The starting design was a 65-residue minibinder that laid three helices and its connecting loops against an AAA family ATPase, or possibly a single domain of that protein. All structures and binding effects described here come from computation, and none was measured.

Target sequence: MKRLLLLSGPVASGKTSVSAALQELHGFVPISSGYFLRTQLTARNEPLDRHHLQELGDSLDKSTDFSWLIEAVANPAIQDQPAVENWLLDAVRKPRQVELFRVRFGNAVRHVHIVAPEPVLQQRYVVRGTADLNEYLASVAHPNEQSARSLSDLADKVLDTHMYSPFQIAGQIMEIWEM

Starting binder sequence: MMTLAELKEIRDELFENVKTEEEYQEALEAFVKALRRYRRENGLEQYDEKTLLEIFLAYYNGYYY

Predicted structure:
Amino acid sequence: MKRLLLLSGPVASGKTSVSAALQELHGFVPISSGYFLRTQLTARNEPLDRHHLQELGDSLDKSTDFSWLIEAVANPAIQDQPAVENWLLDAVRKPRQVELFRVRFGNAVRHVHIVAPEPVLQQRYVVRGTADLNEYLASVAHPNEQSARSLSDLADKVLDTHMYSPFQIAGQIMEIWEM
Amino acid sequence: MMTLAELKEIRDELFENVKTEEEYQEALEAFVKALRRYRRENGLEQYDEKTLLEIFLAYYNGYYY
């Protein structure tokens, strides 16, 4: 492994488009925390709905001191595919998670926070996401979303998807390892 | 003409009691088709299925995963 990208940002900030561009242009392989959580719920014969996923993630944060993303998700994925050089994870939402990744993987780690202006985020969520304003406001108010938004203070770079295309942002991200 | 409330009911029904990864992927595909139909019937901007999937996943990113 040469590169581990931690990608954070508000809901509707364009993280998914940036992730897709990195996969297409630079051979990044995504690490899926969602797949892991769904697998755990399936083994428990519990529903794979939003509520159960959030509860399990919060419970794991508590019971593992936030280390489950590294120990149960990232490490197994990387070990299973040792030839893959570039990895990305867009599930970090808390400063403790970012800190633990930096300690574990050292100089391979870069953290990028993706943003857009608040009116753009709202418009994307409501218009593109087929949701009403109350759903957007509820999403923004969630403690995990507020924590994820705060990660800009820790990031190696903050990049705006209203100013730059996903392909341009992917290129700028690659430059962070050359600094 | 499909309303937003009807689309939300379809979402809730498709993901209710989904317990396996296979059921999850089936529900996701079915919802993307319903979202395309809703947007077409309401004169909203048309997107291909890849883009509609990204829109749905962005909504899920607001909840952990």

The binder's first two helices gathered around target Thr130, with binder Lys8 and Arg11 forming salt bridges to nearby acidic residues. Binder Val18 paired its backbone with target Leu48, while binder Glu21 and Tyr24 met target Arg38. The third helix lay against target Thr16, Tyr125 and Arg128, and ended in a tyrosine-rich tail. Every swap below is in the binder, and each mutant was compared with the baseline, the best design up to that point.

Tyr59His left predicted binding unchanged. The tyrosine, in the third helix, had packed against target Tyr125, whereas the smaller histidine only grazed target Arg50 and Glu135. The binder shifted, giving up its backbone pairing with target Leu48 but finding contacts at target Thr16 and Ser17, which may have compensated.

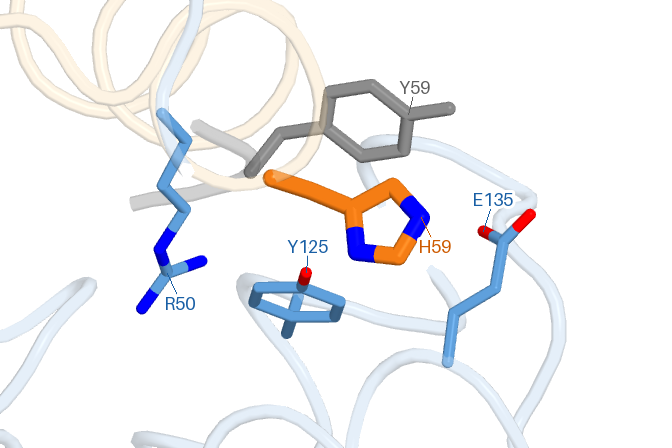
Tyr59His near target Arg50, Tyr125 and Glu135, with the old binder laid onto the new pose, the old side chain gray, the new one orange and target residues blue. Only one of the repeated predictions is pictured each time, with dashes for its possible hydrogen bonds; a bond that most other predictions lack is treated as absent in the text.

Leu7Ser + Tyr38Val + Arg39Tyr brought a large predicted loss, and the mutant could not be placed reliably. Binder Leu7 and Tyr38 had both rested on target Thr130, with binder Arg39 at the edge of the same patch. Shortening two side chains probably stripped away packing there, although no single swap could be blamed.

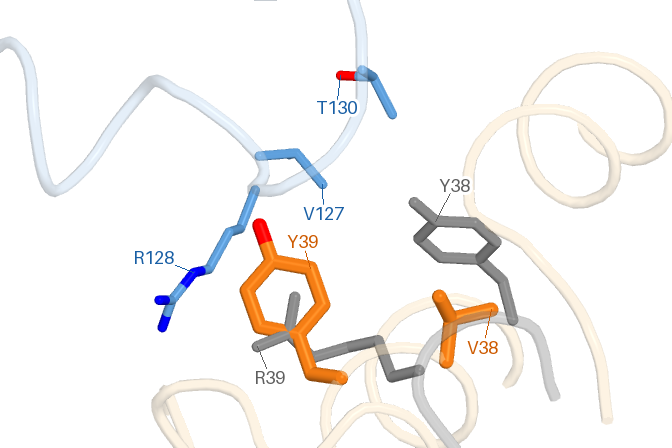
Arg39Tyr and Tyr38Val beside target Val127, Arg128 and Thr130.

Glu21Asp + Ala58Glu + Gly62Leu was predicted to diminish binding sharply, leaving the binding mode uncertain. Binder Glu21 had packed on target Tyr35 and formed a salt bridge with target Arg38; aspartate keeps the charge but has less reach. The other swaps added bulk where small residues had skimmed the target, so crowding was also possible.

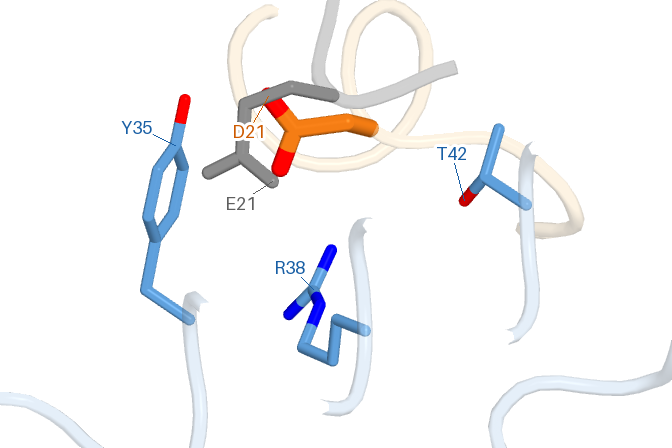
Glu21Asp with target Tyr35, Arg38 and Thr42.

Leu4Lys made no appreciable difference to predicted binding. In the first helix, leucine had packed on target Thr130. Lysine preserved that contact and added hydrogen bonds to the backbone of target Val126 and Ala131. The cost of taking a charged group out of water may have offset the new bonds.

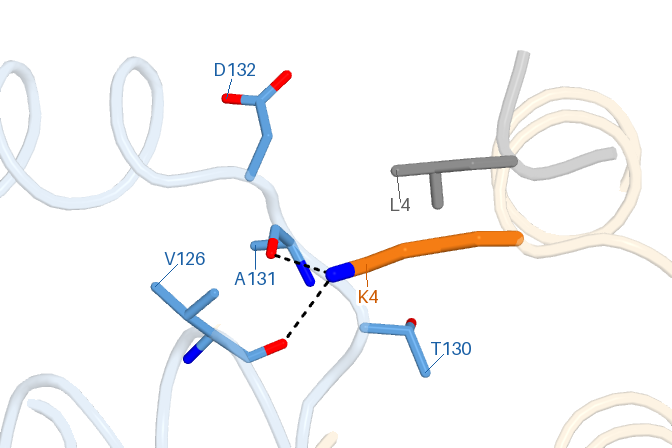
Leu4Lys with target Val126, Thr130, Ala131 and Asp132.

With Glu54Asn, predicted binding was greatly reduced, and no dependable model of the complex emerged. The glutamate, in the third helix, had lain against target Thr16. Asparagine is shorter, neutral and less favorable in a helix, and that one contact did not reveal which difference mattered.

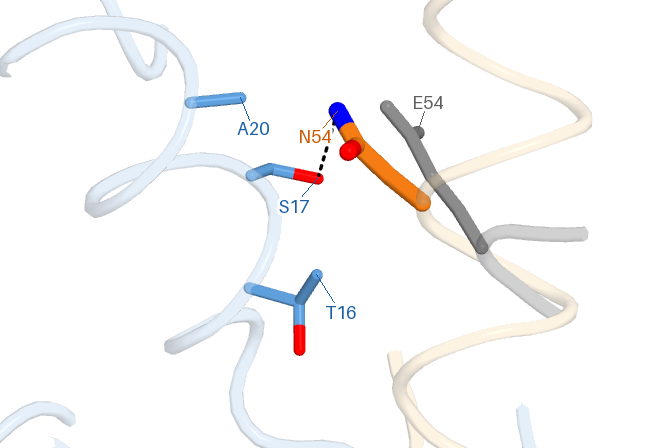
Glu54Asn near target Thr16, Ser17 and Ala20.

Lys8Glu + Tyr24Arg + Tyr65Ser gave a large predicted loss, with the binder's position left in doubt. Binder Lys8 had bridged to target Asp132 and Glu135, which would tend to repel a glutamate. Arginine at position 24 risked similar repulsion from target Arg38, and serine removed the ring that had covered target Ser33 and Gly34. Any of these could have contributed.

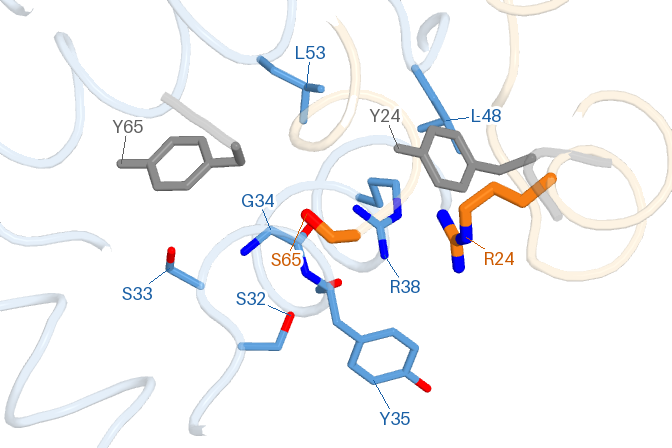
Tyr65Ser and Tyr24Arg, laid onto the earlier design's pose, with target Ser33, Gly34 and Arg38 among the residues drawn.

For Tyr24Glu + Ile55Glu, predicted binding fell steeply and no convincing placement was found. Binder Tyr24 had packed against target Arg38, and binder Ile55 against target Arg128. Acids might seem natural partners for both, but arginine also offers a flat face and a hydrocarbon stem, which the original side chains perhaps covered better.

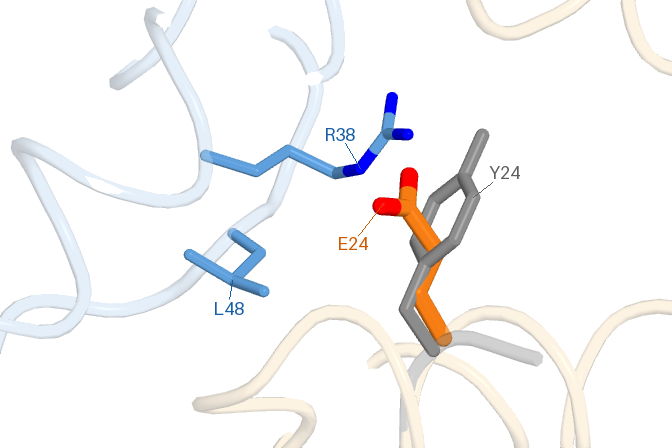
Tyr24Glu, laid onto the earlier design's pose, beside target Arg38 and Leu48.

Phe56Leu + Ala58Asp improved predicted binding and became the baseline. Binder Ala58 had scarcely reached target Val11 and Thr16. Aspartate hydrogen-bonded to the backbone from target Ala12 through Lys15 and formed a salt bridge with that lysine. This stretch resembles the phosphate-binding loop of ATPases, whose backbone amides cradle negative charge. Binder Leu56 only brushed target Thr130, so the aspartate was the likelier contributor, though it was not tested alone.

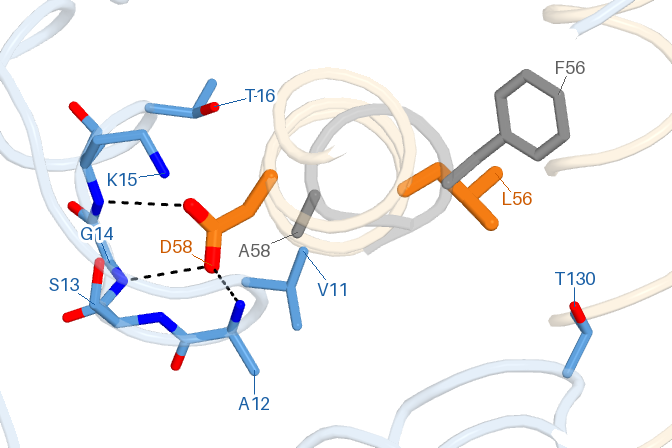
Ala58Asp and Phe56Leu with target Val11 through Thr16, and Thr130.

Tyr63Glu + Tyr65Gly reduced predicted binding. In the baseline's tail, Tyr63 had hydrogen-bonded to target Tyr125 and Ser139, while Tyr65 packed on target Gly34, Asp90 and Ala91. Glutamate bonded instead to target Ser32, Ser33 and Gly34, and glycine touched almost nothing. The binder shifted and lost its salt bridge to target Asp132, suggesting that the rings had helped hold it in place.

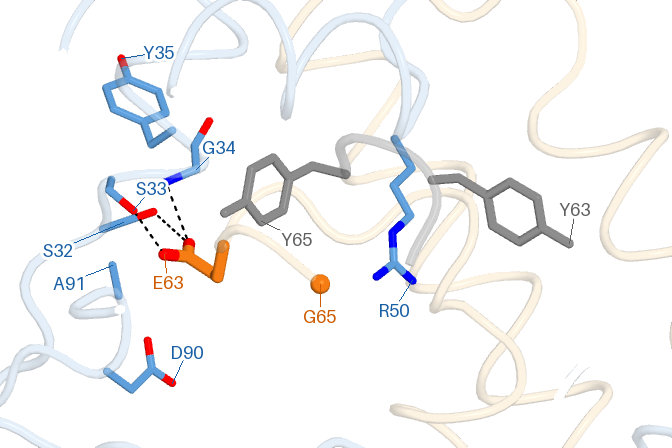
Tyr63Glu and Tyr65Gly, with the old binder laid onto the new pose, near target Ser32 through Tyr35, Arg50, Asp90 and Ala91.

Predicted binding was essentially unchanged by Leu4His. Histidine traded leucine's packing on target Thr130 for packing and a backbone hydrogen bond at target Gly129. Binder Leu7 and Leu35 also lost hold of target Thr130, so gains and losses may have cancelled.

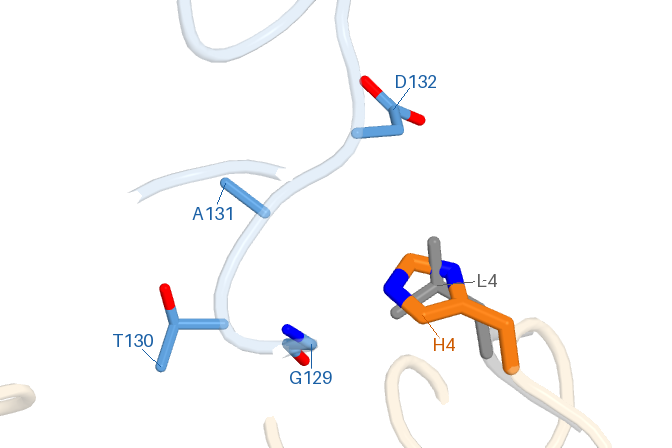
Leu4His beside target Gly129, Thr130, Ala131 and Asp132.

Arg11Lys likewise had little effect on predicted binding. The arginine, in the first helix, had formed a salt bridge with target Glu135, whereas lysine kept the charge but found no lasting partner. That particular bridge appeared to be dispensable.

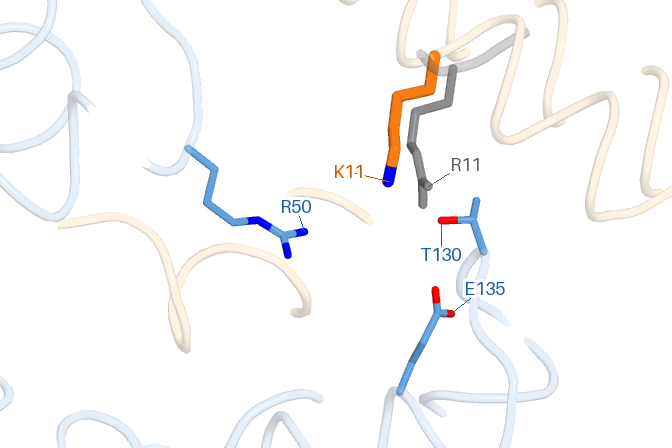
Arg11Lys with target Arg50, Thr130 and Glu135.

Phe31Tyr + Leu57Met + Tyr59His produced a predicted gain, and all three swaps were carried forward. Flexible methionine packed on target Thr16, which leucine had hardly reached. Histidine gave up the tyrosine's hydrogen bond to target Tyr125 but nestled among target Ala12, Tyr125 and Gly129. Binder Tyr31 made less contact with target Thr130 than phenylalanine had. Since Tyr59His alone had been neutral earlier, the gain may have depended on its companions or on the altered baseline.

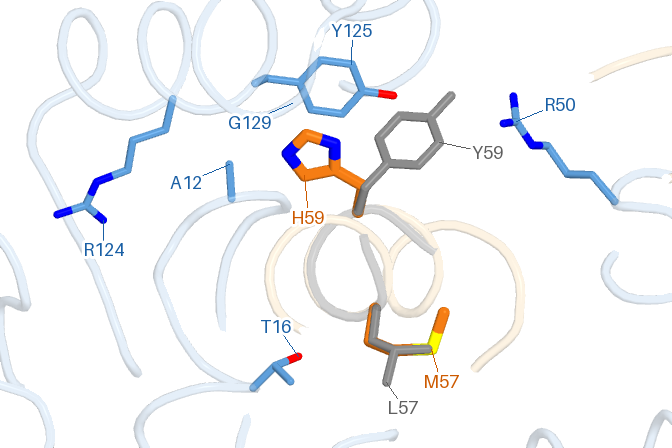
Tyr59His and Leu57Met among target Ala12, Thr16, Arg50, Arg124, Tyr125 and Gly129.

Thr20Asp + Ile55Asp + Met57Ser led to a large predicted loss. Binder Asp55 replaced packing on target Arg128 with a salt bridge, serine largely withdrew from target Thr16, and position 20 remained peripheral. The backbone pairing with target Leu48 also disappeared. The new charge pair apparently could not make up for what was lost.

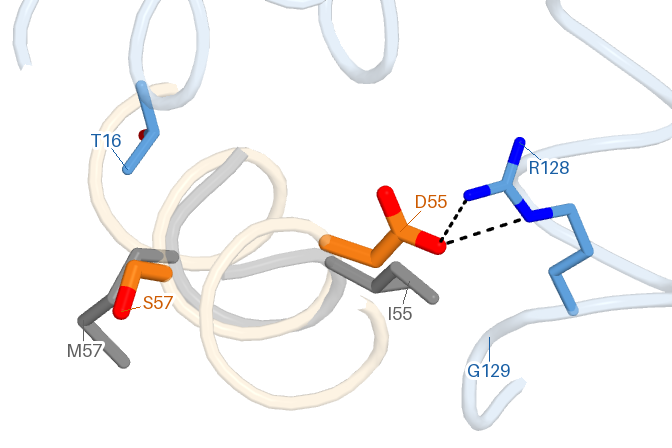
Ile55Asp and Met57Ser near target Thr16, Arg128 and Gly129.

Tyr31Leu was predicted to boost binding and was adopted. Leucine, in the second helix, packed on target Thr130 where tyrosine had made only glancing contact, perhaps because a compact nonpolar group fitted better against the threonine. Several neighboring contacts with that threonine were lost, but binder Arg11 gained a hydrogen bond to its backbone, and binder Lys50 bridged to target Glu24.

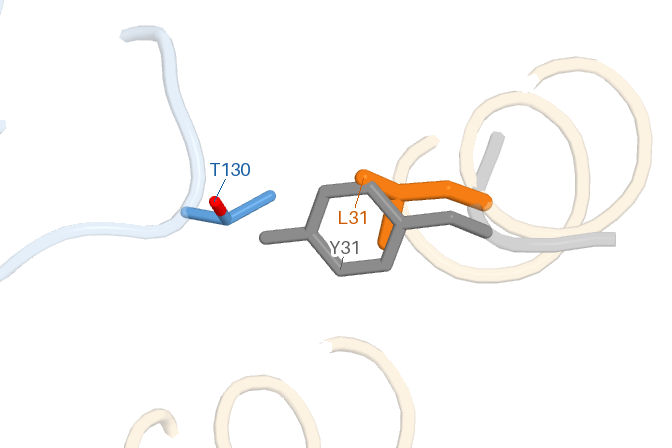
Tyr31Leu beside target Thr130.

Leu4Tyr + Leu7Ala + Tyr24Val reduced predicted binding severely and yielded no trustworthy arrangement. A bulky ring replaced the leucine that now lay against target Asp132, while the smaller residues at positions 7 and 24 probably weakened packing on target Thr130 and Arg38. Their separate effects remained unknown.

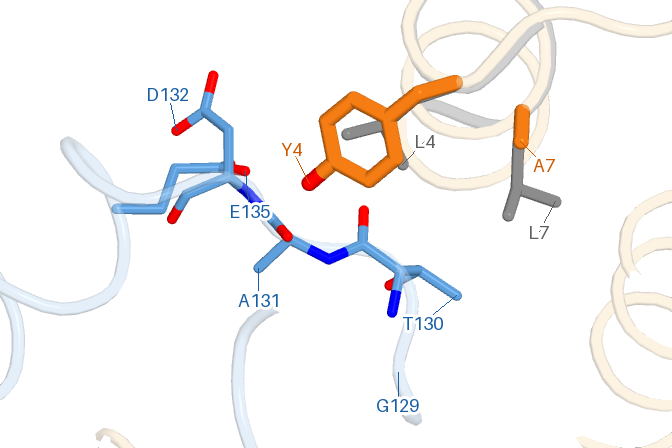
Leu4Tyr and Leu7Ala, laid onto the earlier design's pose, with target Gly129 through Asp132, and Glu135.

Leu4Lys, applied to the current baseline, improved predicted binding and was kept. In place of leucine's packing on target Asp132, lysine hydrogen-bonded to the backbone of target Val126, Gly129 and Ala131. The same swap had been neutral in the starting design. The intervening changes may have positioned its amino group to reach target Gly129 as well, and so be better surrounded by carbonyl oxygens.

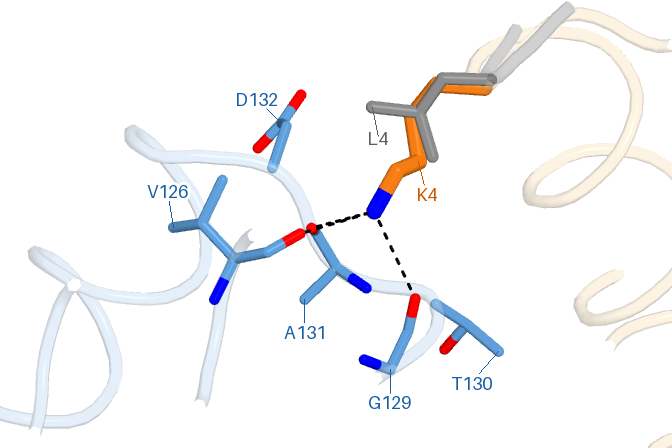
Leu4Lys with target Val126, Gly129, Thr130, Ala131 and Asp132.

This mutant was the best overall, with a confidently modelled interface and a large predicted gain over the start. It differed from the starting design by Leu4Lys + Phe31Leu + Phe56Leu + Leu57Met + Ala58Asp + Tyr59His.

Final binder sequence: MMTKAELKEIRDELFENVKTEEEYQEALEALVKALRRYRRENGLEQYDEKTLLEILMDHYNGYYY

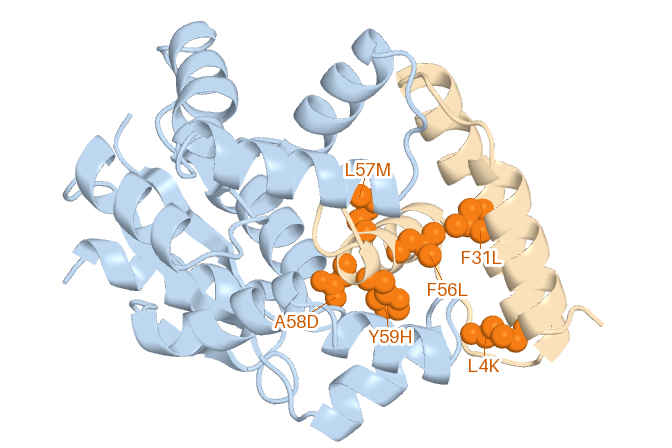
The whole final complex, with the target pale blue, the binder pale orange and side chains that differ from the start shown as orange spheres.

Against this target, the predictions favor charged side chains that meet exposed backbone: binder Asp58 in the target loop from Ala12 to Thr16, and binder Lys4 among target Val126, Gly129 and Ala131. They also favor nonpolar packing around these sites, with binder Leu7 and Leu31 on target Thr130 and binder Ile55 on target Arg128. Binder Glu54 is worth keeping beside target Thr16, while Met57 and His59 have support only as part of a combination. Elsewhere, the preferred designs retain binder Lys8 opposite target Asp132, binder Glu21 and Tyr24 at target Arg38, the backbone pairing with target Leu48, and an aromatic tail.

The predictions disfavor asparagine at position 54 and, on the less direct evidence of combined swaps, shrinking the packing residues, placing like charges face to face, or exchanging nonpolar contact for an acid simply because a target arginine lies nearby.